The target is the heavy-metal-associated (HMA) domain of a protein from Actinomycetota. The site in question lies mainly along one helix rich in charged side chains, together with the end of a second helix and the adjoining loop.

Target sequence: MVSTHPGEVLGATSRGAPVPISETITVTGMTCDHCVRSVRDELTALDGVDGVDVDLASGLVTLHTEAPVDEAAVRAAVQEAGYEVSS

The binder is an antibody Fv, numbered sequentially along each chain, and it starts as: VH: QVQLVESGGGVVRPGRSLRLSCAASGFTVSKDWMNWVRQAPGKGLEWVAYITGYEGNKYYRDSVKGRFTISRDDSKNTLYLQMNSLRTEDTAVYYCARELYLKLGPGAYAVALDVWGLGTTVTVSS VL: DIVMTQSPLSLSVTPGEPASISCRSSQSVVNQFGLSFLDWYLQKPGHSPQLLIYLASIRFSGVPDRFSGSGSGTEYTLKISRVEAEDVGVYYCMQLLQAPYTFGQGTKLEIK

Backbone model:
């Protein structure tokens, strides 16, 4: 028997209008505005990401999406920019 | 075509204020970092300030901090420099410039001032 | 502040001959990933500055291949293999590693 629902799809509450989702991660190693720019660029390039808010001081990064984004894809994008997601 | 056009320069006495405008076309000013660079008569280039894309964080050279304010109006696609308490040493041609961002690979990116306006002249004299 | 120092401050070159301009920074302009955040700009007489080289060595679009940049750490060089009359103007190096961004003093290139 194979499970087809490892988790719930978030943000799908209406036929024809997506419900915004906000997911927050912590990114370590960002020390400057250029670091923020690089992380934002990589995360914004992910499918389904409508916006990215970065707080340099705390390292908190909030993704605004239409549907849940694959956690592995998020981690890979941050690593592509040269930084790490805090576990 | 990508273009920047400055305006608002003039001749003023010390202690007065001016607001410079930089109208952008062919790209969205709110997404790119934008810079002001000035050049005193017969002198070299001097960076003044930038505003970051999206977040809108601002940084200034020490000699203008507290007197100058960089800002943007996204609905008009326009960058501003509010210059208060002007001094004779602020006399210069003021350029706005776009800061290009290019991703080159993992952990690799470039930045540069790739588009410059024509400049607007500010003269502060008694 | 990172101080950028150019040498020479002026030079006169016969057309067709090479030119070389140095730029030294008071501290490294290399980021944590090994990229040199060093640009070169040309300001032709009566004009706004224009970008020539970024990341120390990469020519901007439309810049002739007679322009080349090199260097690392704190020492950088712009070379023009064969100077042409249209190359007249003032050349600036600039660091963009960190604010405040800073320029060198400029190097005036003239034709003799």
């Amino acid at each position: 028997m194979v499970s087809t629902h490892p988790g719930e799809v978030l943000g799908a509450t209406s036929r024809g209008a997506p419900v915004p989702i906000s997911e927050t991660i912590t990114v370590t190693g960002m020390t400057c505005d250029h670091c923020v720019r690089s992380v934002r660029d990589e995360l914004t390039a992910l499918d389904g990401v409508d916006g990215v808010d970065v707080d340099l001081a705390s390292g908190l990064v909030t993704l605004h999406t239409e549907a849940p984004v694959d956690e592995a894809a998020v981690r890979a994008a941050v690593q592509e920019a040269g930084y790490e997601v805090s576990s | 075509q990508v273009q920047l056009v400055e305006s608002g320069g003039g001749v003023v006495r010390p202690g007065r204020s001016l607001r410079l405008s930089c109208a952008a076309s062919g790209f969205t000013v709110s997404k790119d970092w934008m810079n002001w660079v000035r050049q005193a008569p017969g002198k070299g280039l001097e960076w003044v300030a930038y505003i970051t894309g999206y977040e809108g964080n601002k940084y200034y050279r020490d000699s203008v901090k507290g007197r100058f304010t960089i800002s943007r109006d996204d609905s008009k696609n326009t960058l501003y420099l509010q210059m208060n308490s002007l001094r004779t040493e602020d006399t210069a041609v003021y350029y706005c410039a776009r800061e290009l961002y290019l991703k080159l690979g993992p952990g690799a990116y470039a930045v540069a001032l790739d588009v410059w306006g024509l400049g607007t002249t500010v003269t502060v004299s008694s | 502040d990172i101080v950028m120092t150019q040498s020479p401050l002026s030079l006169s070159v016969t057309p067709g001959e090479p030119a070389s301009i140095s730029c030294r920074s008071s501290q490294s302009v290399v980021n944590q990933f090994g990229l040199s955040f060093l640009d070169w700009y040309l300001q032709k007489p009566g004009h706004s500055p224009q970008l020539l080289i970024y990341l120390a060595s990469i020519r901007f679009s439309g810049v002739p291949d007679r322009f080349s940049g090199s260097g690392s750490g704190t020492e950088y060089t712009l070379k023009i293999s064969r100077v042409e009359a249209e190359d007249v103007g003032v050349y600036y190096c600039m660091q963009l590693l960190q604010a405040p961004y800073t320029f060198g003093q400029g190097t005036k290139l003239e034709i003799k």

All structures and binding outcomes described here come from computational prediction, and none has been measured.

At the start, VH W33 lies against target D33, H34 and R37, while VH E55, E99 and K103 form salt bridges with target R40, R37 and E42, respectively. VL reaches target H34, G82 and Y83. Each variant is made from the best design so far, the incumbent, and compared with it.

What happens when VL takes F to N at position 33 and L to N at position 97?

Computed binding is about the same, and the starting design stays. VL F33 rests against target G82, whereas the smaller asparagine only grazes target Y83. VL position 97 is marginal with either side chain. The backbone of VL L96 gains a hydrogen bond to target H34, which may offset the lost packing.

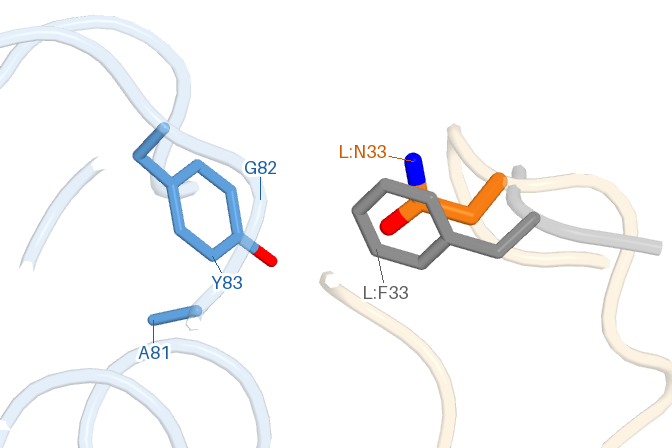
F to N at VL position 33 beside target A81, G82 and Y83, with the old side chain gray, the new one orange and target residues blue. Here and below, any dashes link polar atoms that lie close in one sampled model; the description keeps to bonds found in a majority of the models.

How does the design respond to W to F at VH position 33 together with F to W at VL position 37?

The pair is predicted to boost binding, and this variant becomes the incumbent. VH F33 covers target D33, H34 and R37 as tryptophan did. VL W37 reaches target H34, where the smaller phenylalanine made no lasting contact. VH Y101 also trades its contact with target D41 for hydrogen bonds to target S38 and the H34 backbone, and VH K103 meets target E80. Better enclosure of the histidine is a plausible reason, though neither mutation is tested alone.

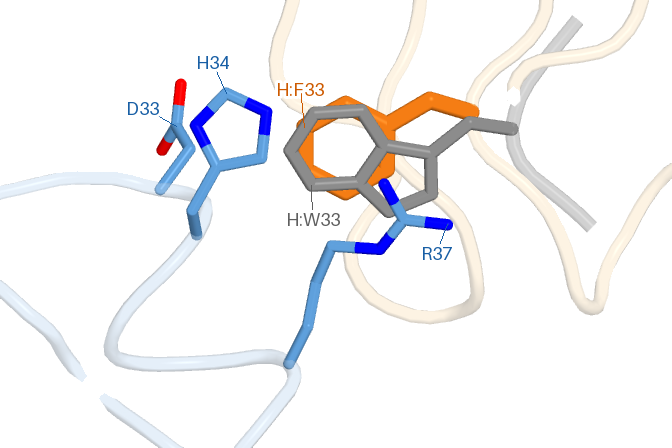
W to F at VH position 33, with target D33, H34 and R37.

What follows from F to M at position 33 and W to H at position 37, both in VL?

The variant scores level with the incumbent and is not kept. Neither new side chain holds a steady contact, so VL position 33 lets go of target G82 and Y83, and VL position 37 of target H34. VH Y101 loses its hydrogen bonds, VH Y109 shifts from target S38 to H34, and VH E55 meets target V36. The contacts do not clearly explain why these losses cost so little.

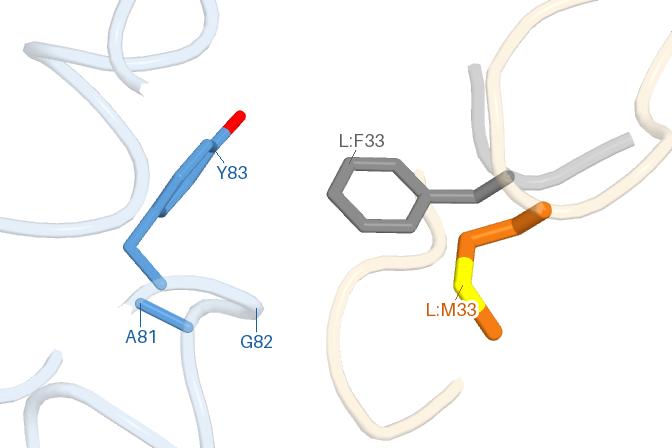
F to M at VL position 33, with target A81, G82 and Y83.

Suppose VH receives F to N at position 33 and E to H at position 99: which way does the prediction go?

Computed binding goes down, and the incumbent stands. The VH F33 ring spans target D33, H34 and R37, while VH E99 hydrogen-bonds to target H34 and holds R37 through a salt bridge and a backbone hydrogen bond. Both replacements merely brush target H34. New contacts elsewhere, including a hydrogen bond from VH Y59 to target D33, apparently cannot make up the difference.

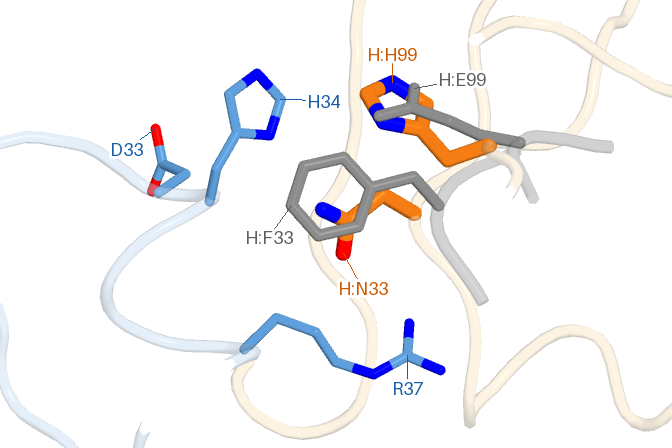
F to N at VH position 33 and E to H at VH position 99, with target D33, H34 and R37.

What does Y to R at VH position 101 do on its own?

Predicted affinity hardly moves, so tyrosine stays. Arginine keeps the contact with target R37 and the hydrogen bond to S38, but loses the bond to the target H34 backbone. It forms a salt bridge with target D41 while bringing its positive charge close to R37, and the attraction and repulsion may roughly cancel.

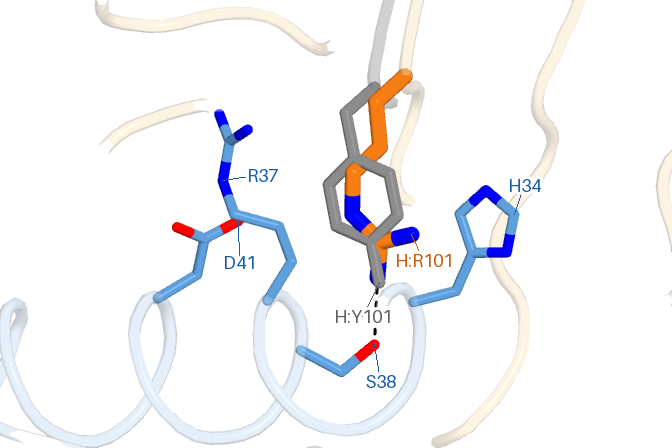
Y to R at VH position 101, with target H34, R37, S38 and D41.

What about Y to L at VH position 101?

The calculation shows no clear preference, and the incumbent is retained. Leucine still leans on target R37, but its hydrocarbon side chain cannot make tyrosine's hydrogen bonds, which suggests that those bonds add little net benefit. Nearby, VH Y59 replaces VH Y50 as a hydrogen-bond partner of target D33.

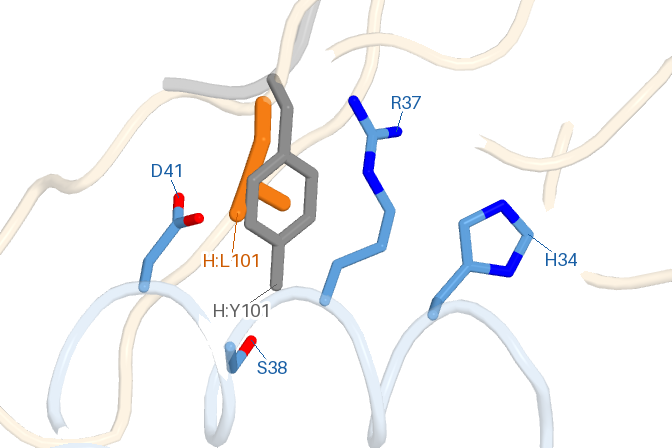
Y to L at VH position 101, with target H34, R37, S38 and D41.

How does Y to H at VH position 101 fare?

It scores above the incumbent and replaces it. Histidine sits against target R37 and S38 and keeps the hydrogen bond to S38, while giving up the one to the target H34 backbone. A compact, polar, mostly uncharged ring may fit this spot better than tyrosine does, although so modest a change in contacts does not fully explain the gain.

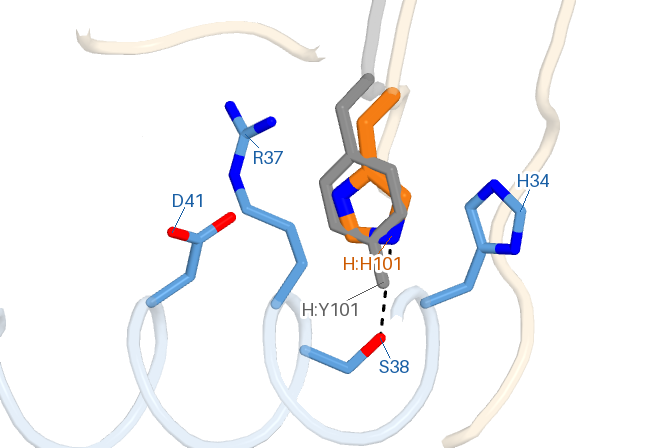
Y to H at VH position 101, with target H34, R37, S38 and D41.

What is the effect of K to D at position 31 and P to Y at position 106, both in VH?

This combination is predicted to diminish binding and is dropped. VH position 31 keeps its backbone hydrogen bond to target R37. VH Y106 preserves proline's contact with target E80, and also touches target Q79 and hydrogen-bonds to its backbone. These added contacts do not account for the decline. Proline may help hold CDR-H3 in shape, but the charge reversal at VH position 31 could also be responsible.

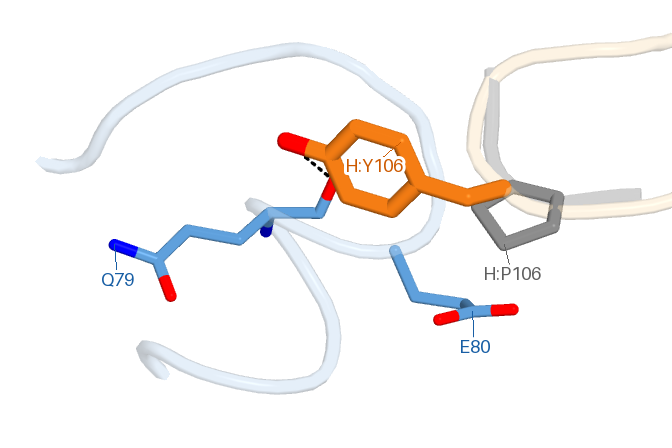
P to Y at VH position 106, with target Q79 and E80.

Where do F to N at VH position 33 and Y to N at VH position 50 leave the design?

Predicted affinity is far lower, and the incumbent remains. VH F33 lies against target D33 and H34, and VH Y50 hydrogen-bonds to target D33. The short asparagines make only glancing contact with this patch. Although asparagine can form hydrogen bonds, it probably lacks the reach and surface that the rings supply.

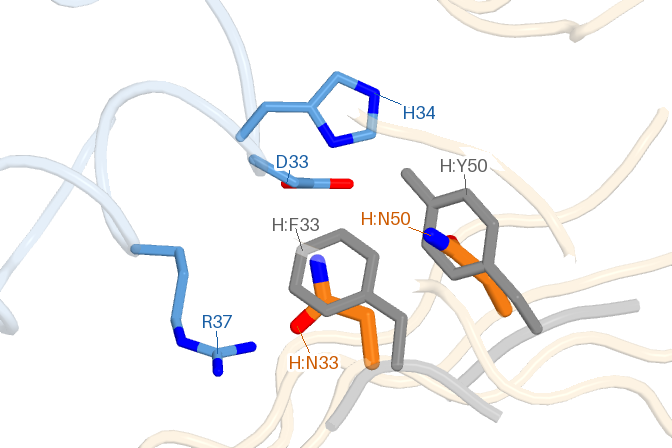
F to N at VH position 33 and Y to N at VH position 50, with target D33, H34 and R37.

What comes of K to I at position 58 and V to S at position 111, both in VH?

Computed binding goes up, and both mutations are carried forward. VH position 58 has no lasting contact before or after, and VH S111 only skims target H34, which valine touched more fully. The gains appear elsewhere: VH F33 settles against target R37, VH Y50 against target D33 and VH E55 against target V36, while VH H101 loses its packing with target S38. The effect therefore seems indirect, perhaps through loop positioning, and cannot be assigned to either mutation.

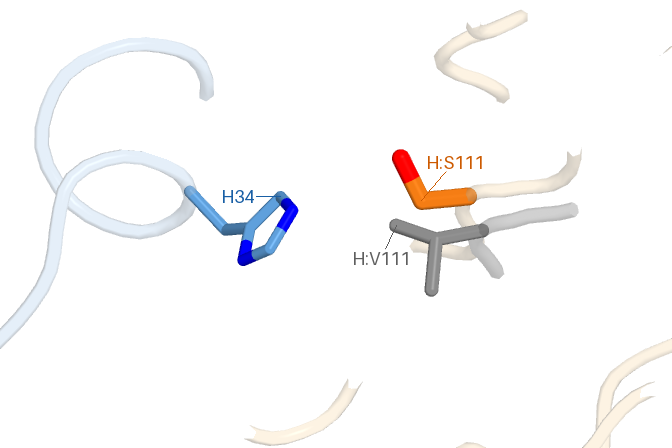
V to S at VH position 111, with target H34.

How does the calculation treat H to D at VH position 101 combined with Y to W at VH position 109?

The variant is disfavored by the calculation and set aside. VH D101 gains a salt bridge to target R37, but loses the hydrogen bond to S38 and sits near the like-charged target D41. VH K31 and D32 lose their hold on target R37, though VH E99 and S111 engage it. VH W109 touches target S38, D41 and E42, yet lacks tyrosine's hydrogen bond to E42 and contact with A81. Either mutation could contribute.

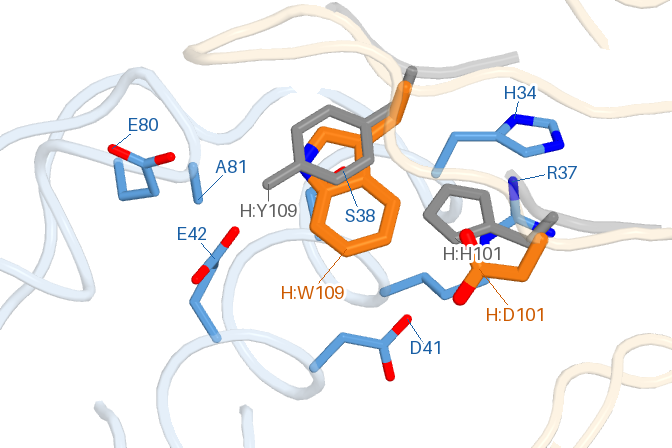
Y to W at VH position 109 and H to D at VH position 101, with target residues including R37, S38, D41, E42 and A81.

What if VH carries K to Y at position 31 and K to N at position 103?

The result scores far below the incumbent and is discarded. VH position 31 still bonds to target R37 through its backbone. The long, positive VH K103 forms salt bridges with target E42 and E80, whereas the short, neutral asparagine offers only a hydrogen bond to E42. Losing that charge pairing is the likelier cause, though it is not isolated here.

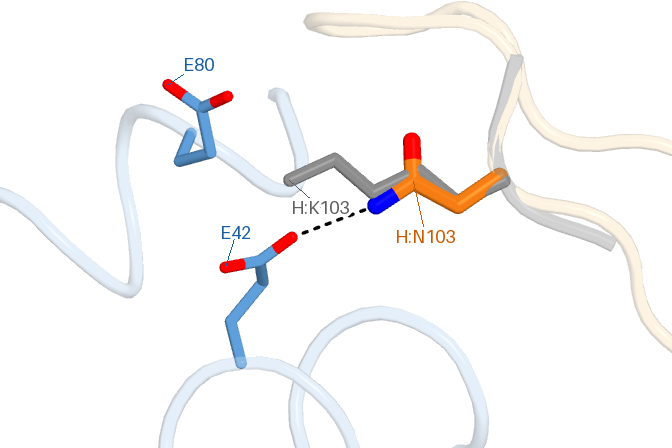
K to N at VH position 103, with target E42 and E80.

What results from P to E at VH position 106 alongside Y to F at VH position 109?

Computed binding goes down sharply, so neither mutation is kept. In place of proline's packing, VH E106 makes a backbone hydrogen bond to target E80 but puts a negative charge beside it, and VH K103 loses its salt bridge to that residue. Lacking a hydroxyl, VH F109 cannot hydrogen-bond to target E42, and it exchanges contact with target A81 for H34. Both changes plausibly weaken the hold on this acidic patch.

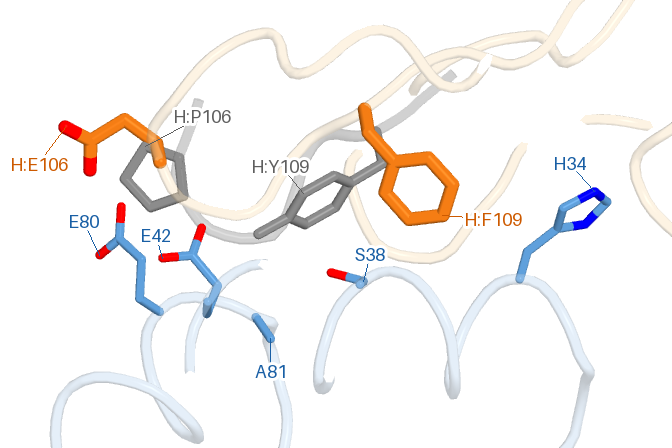
Y to F at VH position 109 and P to E at VH position 106, with target H34, S38, E42, E80 and A81.

How does H to E at VH position 101 compare with the incumbent?

Predicted affinity is essentially unchanged, and histidine stays. Glutamate retains the contact with target R37 and the hydrogen bond to S38, and adds a salt bridge to R37. That benefit may be cancelled by its closeness to target D41 and by the loss of the VH K31 and D32 bonds to target R37.

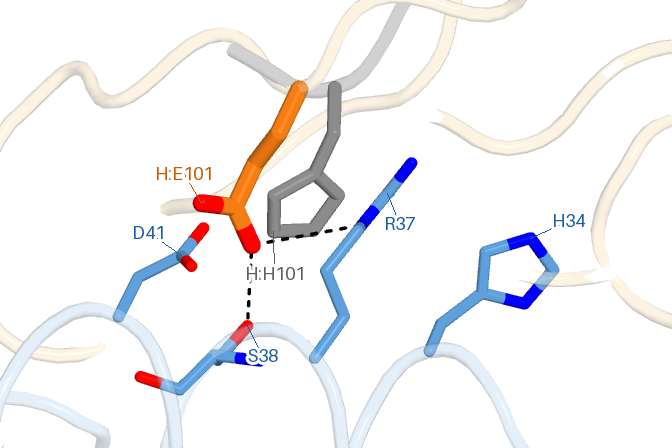
H to E at VH position 101, with target H34, R37, S38 and D41.

What happens with Y to W at VH position 50 and Y to W at VL position 101?

Predicted affinity is lower, and both tyrosines are retained. VH Y50 hydrogen-bonds to target D33, and VL Y101 to target H34. The tryptophans stay in contact but make neither bond. VH Y59 picks up target D33, and the backbone bond to target R37 passes from VH K31 to VH E99. Larger rings seem a poor exchange for well-placed hydroxyls at one or both positions.

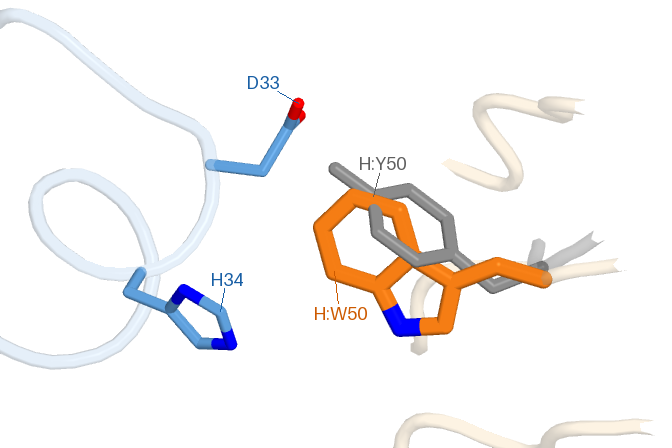
Y to W at VH position 50, with target D33 and H34.

How do F to P at position 33 and Y to L at position 54, both in VH, affect the design?

They are predicted to diminish binding greatly, and the incumbent holds. VH P33 touches target R37 but no longer D33 or H34, while VH L54 meets target R40 as tyrosine did. Hydrogen bonds from VH K31, VH E99 and VL Q32 to target R37, H34 and Y83, respectively, also disappear, although others form. Proline removes the aromatic surface and may distort CDR-H1, but a role for the leucine cannot be excluded.

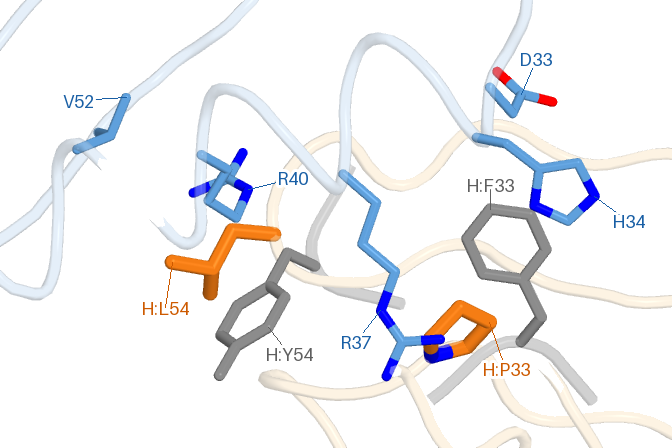
F to P at VH position 33 and Y to L at VH position 54, with target D33, H34, R37, R40 and V52.

The best design overall carries, in VH, W to F at position 33, K to I at position 58, Y to H at position 101 and V to S at position 111, and in VL, F to W at position 37. It scores far above the start in the calculation, and its interface is predicted with moderate confidence.

Final sequence: VH: QVQLVESGGGVVRPGRSLRLSCAASGFTVSKDFMNWVRQAPGKGLEWVAYITGYEGNIYYRDSVKGRFTISRDDSKNTLYLQMNSLRTEDTAVYYCARELHLKLGPGAYASALDVWGLGTTVTVSS VL: DIVMTQSPLSLSVTPGEPASISCRSSQSVVNQFGLSWLDWYLQKPGHSPQLLIYLASIRFSGVPDRFSGSGSGTEYTLKISRVEAEDVGVYYCMQLLQAPYTFGQGTKLEIK

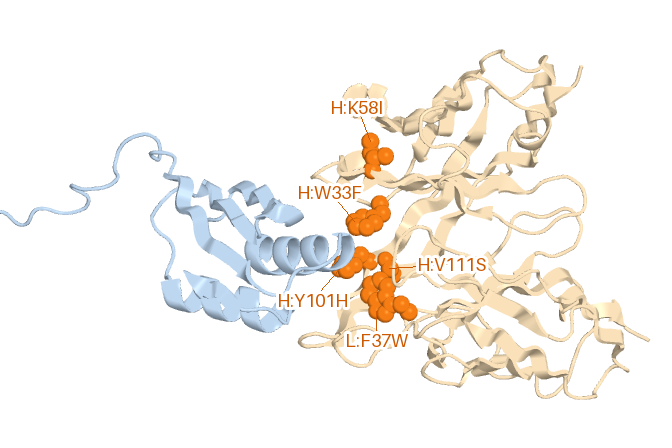
The whole final complex, with the target pale blue, the binder pale orange and side chains that differ from the start as orange spheres.

The predictions favor a binder that surrounds target D33 and H34 with aromatic side chains: phenylalanine at VH position 33, hydrogen-bonding tyrosines at VH position 50 and VL position 101, and, less strictly, tryptophan at VL position 37. VH E99 adds a hydrogen bond to target H34. Around this center they favor complementary charges, with VH D32 and E55 facing target R37 and R40, and VH K103 bridging target E42 and E80, supported by VH P106 and Y109.

VH position 101, near the opposite charges of target R37 and D41, accepts several chemistries, with histidine favored over tyrosine and glutamate about level with histidine. VL positions 33 and 97 also appear tolerant. The changes to avoid, all inferred from paired mutations, are removing the aromatic ring at VH position 33, replacing the tyrosines that hydrogen-bond to target D33, H34 and E42, losing the positive charge at VH position 103, and exchanging VH P106, especially for an acid beside target E80.